# Side-chain edits in a minibinder against a Clostridium carboxidivorans protein

The target is the dinitrogenase iron-molybdenum cofactor biosynthesis protein of Clostridium carboxidivorans, or possibly one domain of it.

Target sequence: MLLAYSKYILYIKECLNIEFFMKLQFEFGGEFMNYKVAFVSNDGKNVNENFETSRKLFIFEIKENIAEYLETRESDLCFEERGHNEKHMKTLLNLISDCKAIFVKNIGYMALVFLKFNGIKAFETDYSISDVIEGILSSSFEI

Starting binder: MKKYNLDNTESFTYEDFYKLLDEIKDDIDEKVKNGEDSEELKELLELWDELLDKFAEFFKKQLQ

Predicted structure:
Amino acid sequence: MLLAYSKYILYIKECLNIEFFMKLQFEFGGEFMNYKVAFVSNDGKNVNENFETSRKLFIFEIKENIAEYLETRESDLCFEERGHNEKHMKTLLNLISDCKAIFVKNIGYMALVFLKFNGIKAFETDYSISDVIEGILSSSFEI
Amino acid sequence: MKKYNLDNTESFTYEDFYKLLDEIKDDIDEKVKNGEDSEELKELLELWDELLDKFAEFFKKQLQ
């Protein structure tokens, strides 16, 4: 098993990493030293949940070459309310309002619109959290 | 390279936006699956973001 397995992480880098990194640097005038990212997961290891039905959000802080787990945030809405309703959407947006990006398995177009209104960039992936973080940190050093 | 045209989105309905978003997403997903890192993929991602901006503005107008 070669580091060529990071090729699949690399497609995130090539499709989104450079623009993601450059966009964050540009938006904050290059003084941004750290930011938060969210991962939608049911096991804390893989990005494996849809945004609109998610319950658990794993929050990491990214500093130049270091990523640190901060906390797990949870929706307090009941299961039946976590569907596609506007109430759950507002709860999720509020839970990640301090994040610059979120990683999900799937996301609908209306959720993408709401995230864009709140300045949050969304990425669809089926990679592990650690693989995505490795991709994020690697792109920061290539510039 | 102009594969998709966004100039006429002023007359789009919700269905029009969803359909075009789906078409572009399918094209992107195919290129990613094939391991492409082409200029075409970069242009599609930029186009996707532009279309999403237009859709967001459309939605904002509906809210008043």
């Amino acid at each position: 098993m070669l580091l060529a397995y990071s090729k699949y992480i690399l497609y995130i880098k090539e499709c989104l990493n450079i623009e993601f990194f450059m966009k964050l640097q540009f938006e904050f005038g290059g003084e941004f030293m750290n930011y938060k990212v969210a991962f939608v997961s049911n096991d804390g290891k893989n990005v494996n949940e849809n945004f609109e039905t998610s319950r658990k959000l794993f929050i990491f802080e990214i500093k130049e070459n270091i990523a640190e787990y901060l906390e797990t945030r949870e929706s307090d809405l009941c299961f039946e309310e976590r569907g596609h309703n506007e109430k759950h959407m507002k709860t999720l947006l509020n839970l990640i309002s301090d994040c610059k990006a979120i990683f999900v398995k799937n996301i609908g177009y209306m959720a993408l619109v709401f995230l864009k209104f709140n300045g949050i960039k969304a990425f669809e992936t089926d990679y592990s959290i650690s693989d995505v973080i490795e991709g994020i940190l690697s792109s920061s050093f290539e510039i | 390279m102009k594969k998709y045209n966004l100039d006429n989105t002023e007359s789009f309905t919700y269905e029009d936006f969803y359909k075009l978003l789906d078409e572009i997403k399918d094209d992107i997903d195919e290129k990613v699956k094939n391991g492409e890192d082409s200029e075409e993929l970069k242009e599609l991602l930029e186009l996707w973001d532009e279309l999403l901006d237009k859709f967001a503005e459309f939605f904002k107008k509906q809210l008043q």

All structures and binding effects described here come from computation rather than measurement.

(1) The first mutant, p.Tyr14Phe/p.Leu21Ser, alters the binder's first helix, where Tyr14 grazes target Met110 and Leu21 packs against target Tyr109. With these edits in place, predicted binding is about the same, and the starting design remains the baseline. The binder adopts a different pose: Phe14 meets target Asn85, Glu86 and Met89, while Ser21 hydrogen-bonds to Tyr109 and touches Met110. These contacts may offset the loss of leucine's hydrophobic bulk.

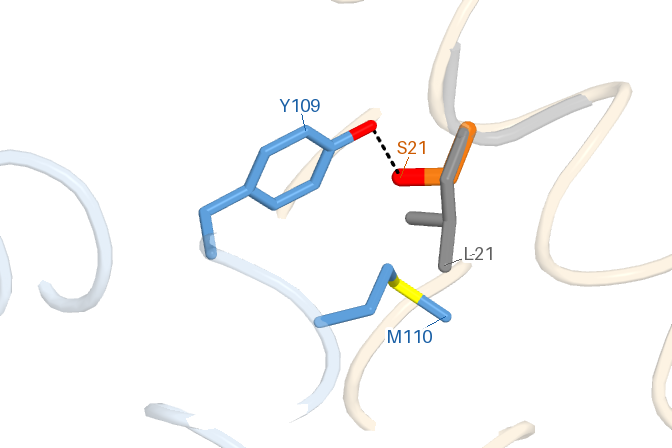
Close-up of p.Leu21Ser with target Tyr109 and Met110, the old binder laid onto the new pose (old side chain gray, new orange, target blue). In every panel, a dashed line is a polar contact in that particular model; the text goes by what most predictions agree on, which may be fewer bonds.

(2) In p.Leu21Phe/p.Trp48Phe, the replaced residues lie on the binder's first and second helices, and both pack against target Tyr109. The mutant shows greatly reduced predicted binding and is set aside. No reliable pose emerges; either edit could disturb the fit around the tyrosine.

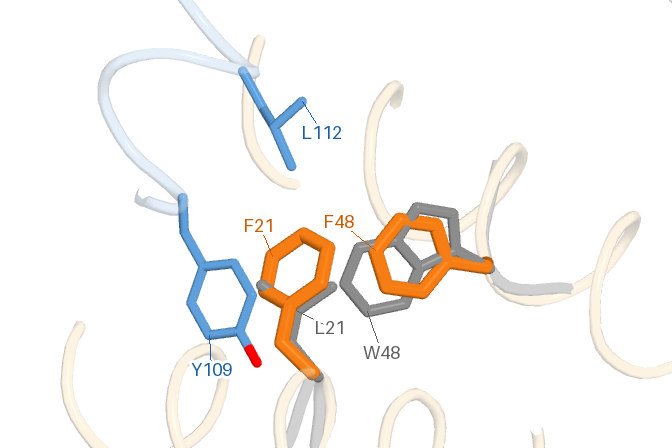
Edits p.Leu21Phe/p.Trp48Phe on the earlier pose, with target Tyr109 and Leu112.

(3) Mutant p.Leu21Phe/p.Phe59Tyr changes the same leucine and a second-helix phenylalanine resting on target Met110, Val113, Phe114 and Phe117. This binder is predicted to outperform the baseline and replaces it. Both new rings keep their predecessors' partners, although the pose shifts and binder Asp49 loses its salt bridge to target Lys116. Aromatic packing may suit these hydrophobic surfaces, but neither edit can be credited alone.

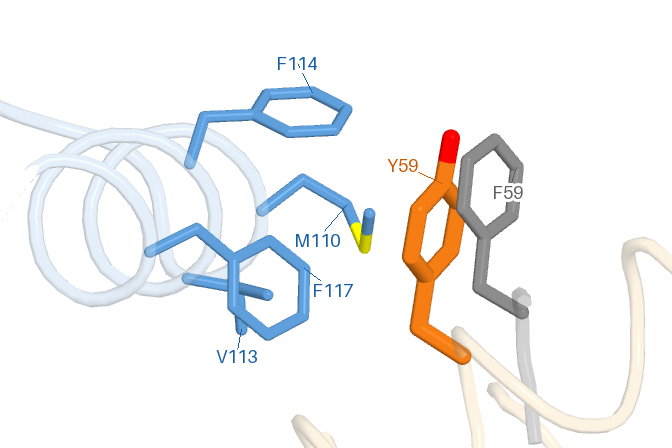
Edit p.Phe59Tyr with target Met110, Val113, Phe114 and Phe117.

(4) Next, p.Trp48Phe alone shrinks the second-helix ring that contacts target Tyr109. The edit appears to compromise predicted binding severely and is dropped. The complex cannot be modelled with confidence, suggesting that phenylalanine cannot replace the broad indole surface. This edit could also account for mutant 2.

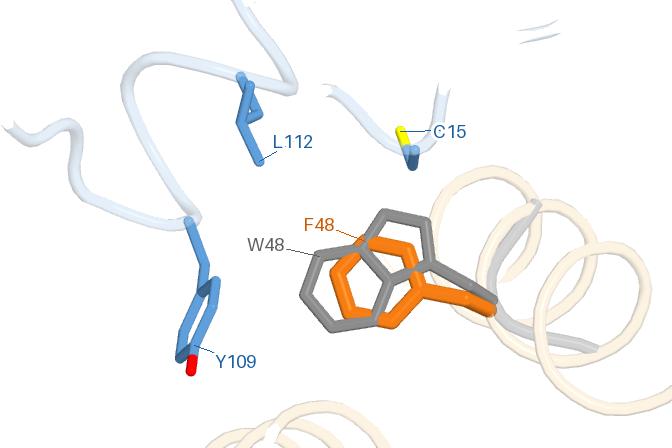
Edit p.Trp48Phe on the earlier pose, with target Cys15, Tyr109 and Leu112.

(5) In p.Phe21Asn/p.Leu41Lys/p.Leu45Gln/p.Phe55Leu, the original Phe21 contacts target Tyr109. On the binder's second helix, Leu41 lacks a stable partner, Leu45 brushes target Tyr11, and Phe55 covers target Tyr109, Met110 and Val113. Modelled engagement fades sharply, so the baseline stands. No dependable pose is found. Making several hydrophobic positions polar may be costly, though no single cause is isolated.

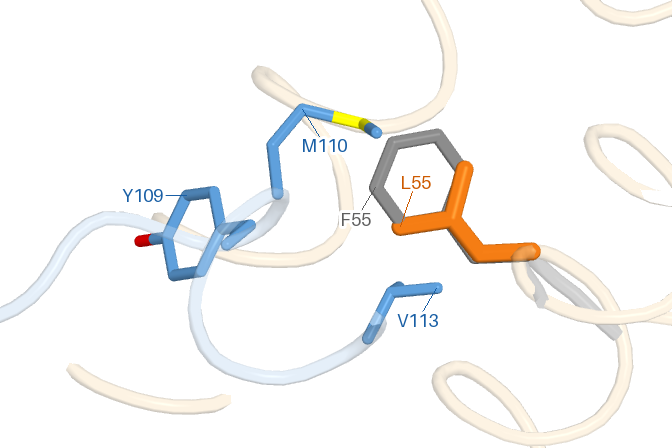
Edit p.Phe55Leu on the earlier pose, with target Tyr109, Met110 and Val113.

(6) Edit p.Leu41Ile changes a second-helix leucine with no persistent target contact. With it in place, the binder is expected to bind better and becomes the baseline. The pose shifts and Ile41 packs against target Tyr11. Branching closer to the backbone may present the same hydrophobic bulk at a more useful angle.

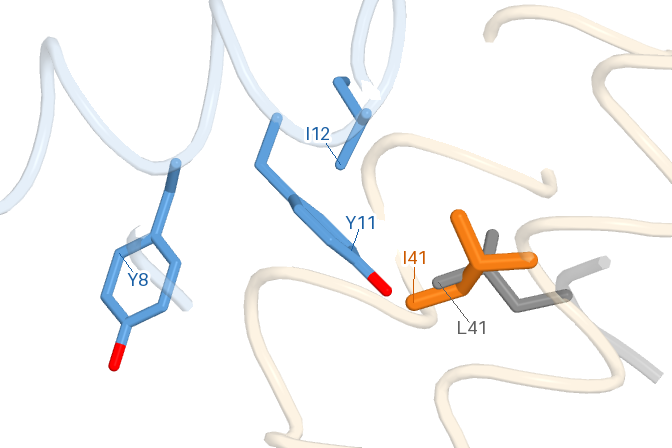
Edit p.Leu41Ile with target Tyr8, Tyr11 and Ile12.

(7) Mutant p.Leu45Trp/p.Glu46Gln replaces second-helix neighbours: Leu45 skims target Tyr11, and Glu46 has no regular partner. It shows reduced predicted binding and is not retained. In a shifted pose, Trp45 contacts target Glu19, Met22, Lys23 and Phe26, Gln46 meets Phe26, and binder Val32 reaches Glu19. However, binder Asp29 and Asp49 approach target Glu19 and Glu27, respectively, and repulsion between these acids may outweigh the added packing.

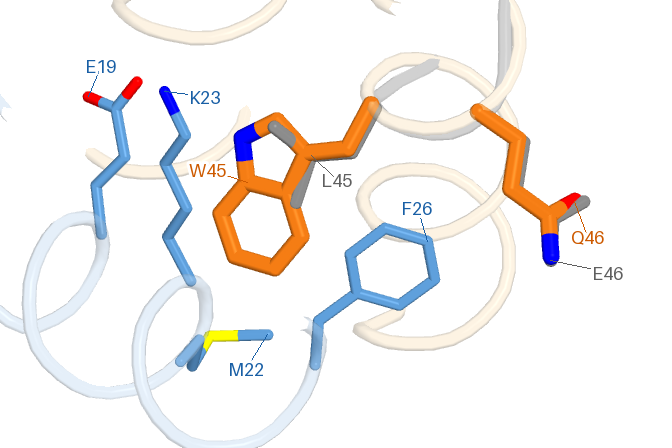
Edits p.Leu45Trp/p.Glu46Gln with target Glu19, Met22, Lys23 and Phe26, the old binder laid onto the new pose.

(8) In p.Asp53Gln/p.Lys60Glu, both sites lie on the binder's second helix, where Asp53 forms a salt bridge with target Lys116 and Lys60 leans on target Phe117. This binder is predicted to fall far below the baseline and is discarded. Its placement is uncertain. Neutral glutamine cannot preserve the ion pair, although the charge reversal at position 60 may also contribute.

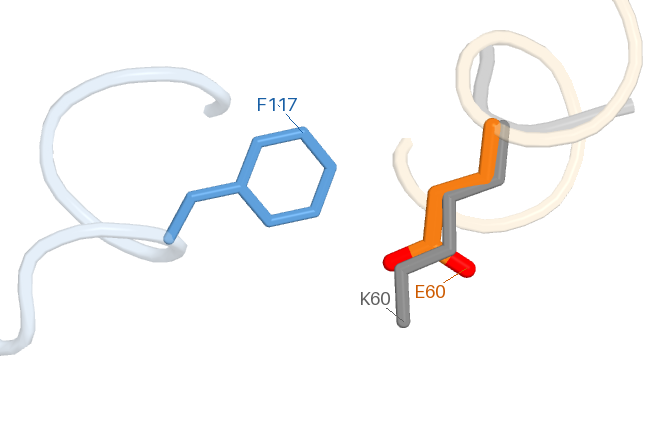
Edit p.Lys60Glu on the earlier pose, with target Phe117.

(9) Mutant p.Asp22Glu/p.Asp53Asn alters the first-helix aspartate that packs against and hydrogen-bonds to target Tyr109, together with the partner of target Lys116. The pair appears to weaken computed binding greatly and is not kept. No trustworthy pose results. Asparagine retains aspartate's size but not its charge, while the longer Glu22 could misplace the hydrogen bond.

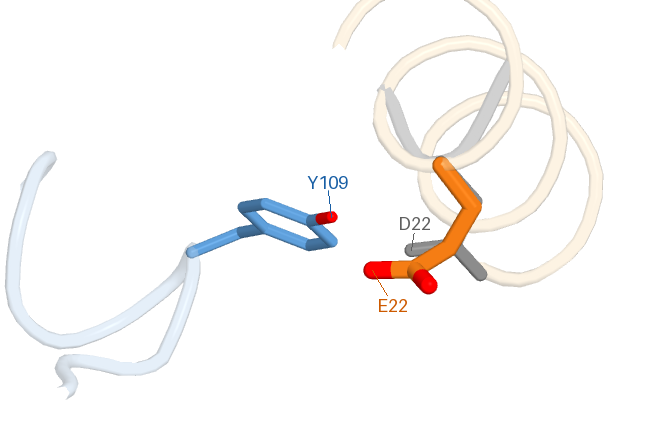
Edit p.Asp22Glu on the earlier pose, with target Tyr109.

(10) Edit p.Asp53Tyr changes only the binder residue paired with target Lys116. Predicted engagement drops steeply, leaving the baseline unchanged. The model again finds no convincing pose. Tyrosine's bulk may interfere, but lost negative charge is the explanation shared with the glutamine and asparagine mutants.

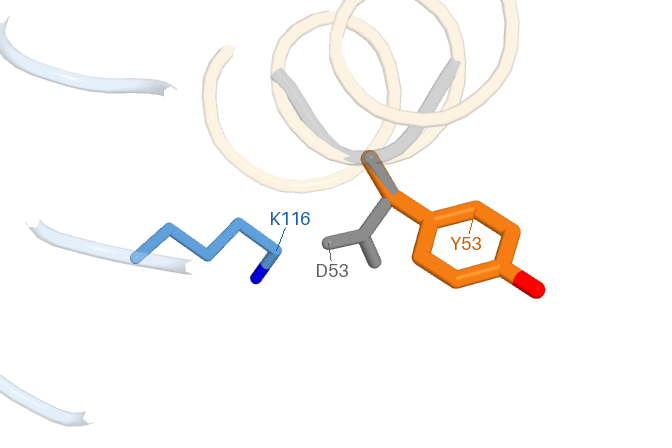
Edit p.Asp53Tyr on the earlier pose, with target Lys116.

(11) Mutant p.Ser38Ile/p.Leu45Glu replaces second-helix residues that only lightly touch target Tyr11. With both in place, predicted binding improves, giving a new baseline. The pose shifts so that Ile38 and binder Lys42 pack against target Met22, binder Val32 meets target Glu19, and Glu45 lies against target Glu19 and Lys23. Hydrophobic cover of the methionine may compensate for bringing Glu45 near a like charge, though the edits are not tested separately.

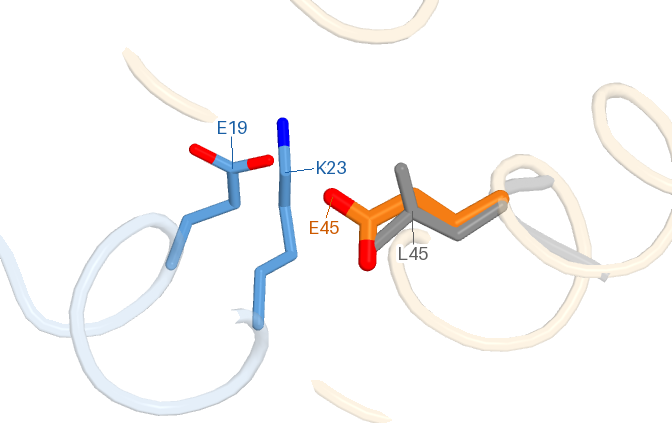
Edit p.Leu45Glu with target Glu19 and Lys23, the old binder laid onto the new pose.

(12) Mutant p.Ile38Tyr/p.Phe55Val/p.Ala56Leu/p.Tyr59Trp reshapes the second helix. On the target, Ile38 contacts Met22; Phe55 contacts Tyr109, Met110 and Val113; Ala56 contacts Phe117; and Tyr59 contacts Met110, Phe114 and Phe117. The mutant shows much poorer modelled binding and is dropped. In a different pose, Tyr38 loses Met22, Val55 loses Tyr109, and Leu56 adds Val113. Trp59 leaves Phe117, reaches target Glu86, Met89 and Val113, and hydrogen-bonds to the Met110 backbone. These gains apparently fail to replace the previous fit.

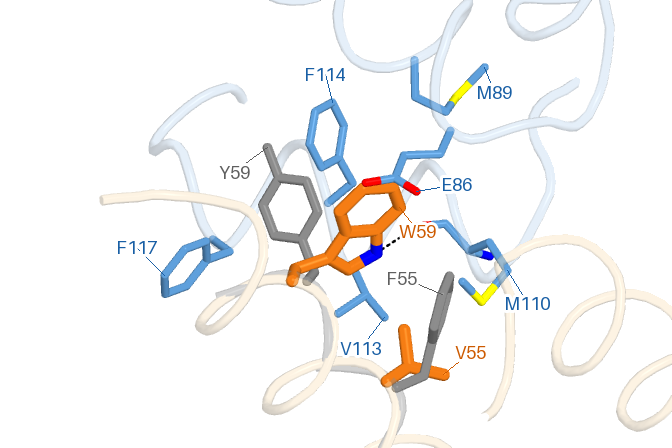
Edits p.Phe55Val/p.Tyr59Trp with target Glu86, Met89, Met110, Val113, Phe114 and Phe117, the old binder laid onto the new pose.

(13) In p.Asp22Glu/p.Trp48Tyr/p.Ala56Leu/p.Lys60Ala, the original Asp22 and Trp48 engage target Tyr109, while Ala56 and Lys60 touch target Phe117. This binder is expected to underperform the baseline by a wide margin and is not kept. No pose is well supported. Losing the tryptophan is a plausible cause, given mutant 4, but the other edits may contribute.

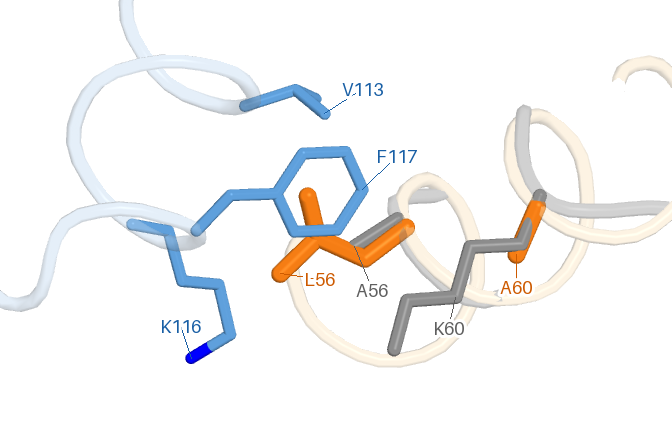
Edits p.Ala56Leu/p.Lys60Ala on the earlier pose, with target Val113, Lys116 and Phe117.

(14) Mutant p.Lys42Ile/p.Lys54His/p.Phe55Leu/p.Ala56Gly also edits the second helix. Lys42 rests on target Met22, Lys54 has no lasting contact, Phe55 meets target Tyr109, Met110 and Val113, and Ala56 meets target Phe117. The combination appears to boost predicted binding and becomes the baseline. Ile42 and Leu55 retain those partners, His54 remains unengaged, and Gly56 just grazes Val113 and Phe117. Binder Leu52 gains Val113, and binder Asp49 gains a backbone hydrogen bond to target Lys116. Smaller residues at 55 and 56 may let the helix settle closer, and isoleucine may suit Met22, but their contributions are unresolved.

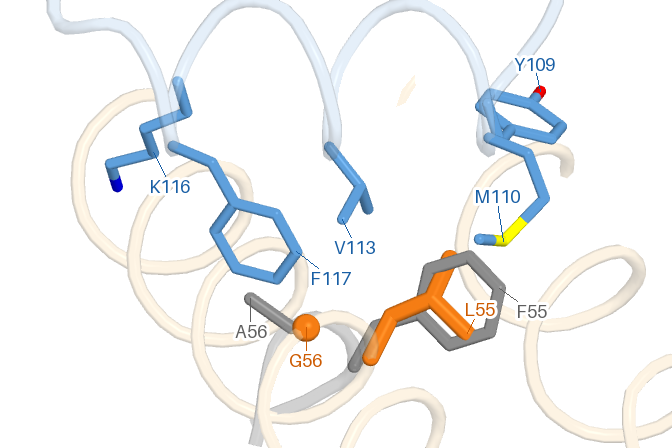
Edits p.Phe55Leu/p.Ala56Gly with target Tyr109, Met110, Val113, Lys116 and Phe117.

(15) In p.Phe12Met/p.Tyr18Asp/p.Lys31His/p.Trp48Phe, the binder's loop residue Phe12 and first-helix Lys31 lack consistent contacts. Tyr18 packs against target Tyr109, and Trp48 against Tyr109 and Leu112. Computed engagement fades markedly, and the baseline is retained. No credible pose remains. Replacing Trp48 could suffice, and removing the Tyr18 ring may further uncover Tyr109.

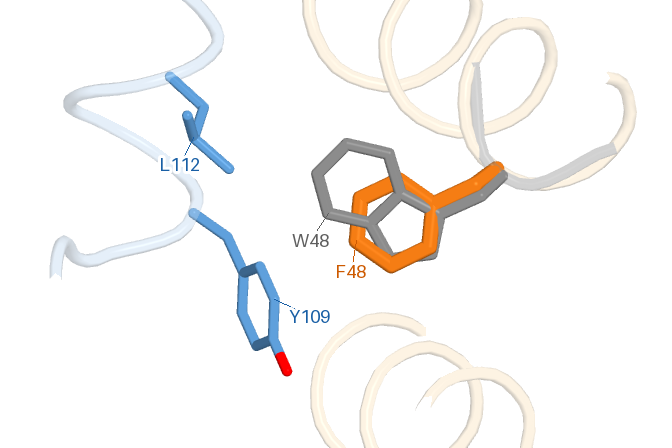
Edit p.Trp48Phe on the earlier pose, with target Tyr109 and Leu112.

(16) Edit p.Asn5Asp adds negative charge at a binder loop position with no sustained target contact. With it in place, predicted binding is about the same, and it is not adopted. Asp5 is likewise unengaged, which probably explains the neutral result.

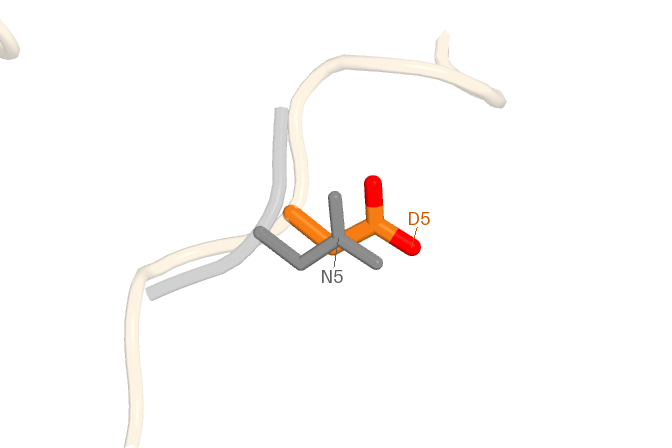
Close-up of p.Asn5Asp, with no target residue near enough to draw.

The best design is mutant 14, which has a confidently modelled interface and is predicted to bind far better than the starting design. It carries p.Leu21Phe/p.Ser38Ile/p.Leu41Ile/p.Lys42Ile/p.Leu45Glu/p.Lys54His/p.Phe55Leu/p.Ala56Gly/p.Phe59Tyr.

Final binder: MKKYNLDNTESFTYEDFYKLFDEIKDDIDEKVKNGEDIEEIIELEELWDELLDHLGEFYKKQLQ

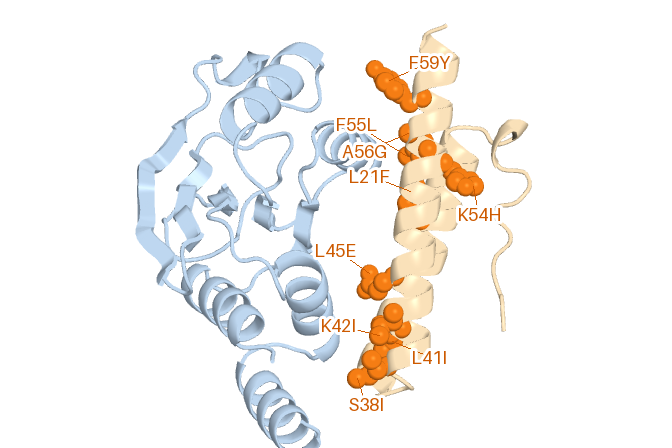
The whole final complex, with the target pale blue, the binder pale orange and side chains differing from the start as orange spheres.

The predictions favor a binder that surrounds target Tyr109 with the aromatic Tyr18, Phe21 and Trp48 and a hydrogen bond from Asp22. Along the same helical stretch of the target, binder Leu52, Leu55 and Tyr59 cover hydrophobic residues from Met110 to Phe117, with a small residue at 56. Binder Asp53, Asp49 and Lys25 supply complementary charges to target Lys116, Lys121 and Glu124, respectively. Branched hydrophobic side chains at binder positions 38 and 42 suit target Met22. Isoleucine is also favored at 41, although its Tyr11 contact is not evident in the final interface.

The clearest changes to avoid are shrinking Trp48 and replacing Asp53 with an uncharged residue, each supported by a single-edit mutant. Lengthening Asp22, enlarging position 56 and bringing further acids near target Glu19 or Glu27 also accompany poorer predictions, but only in combination with other changes.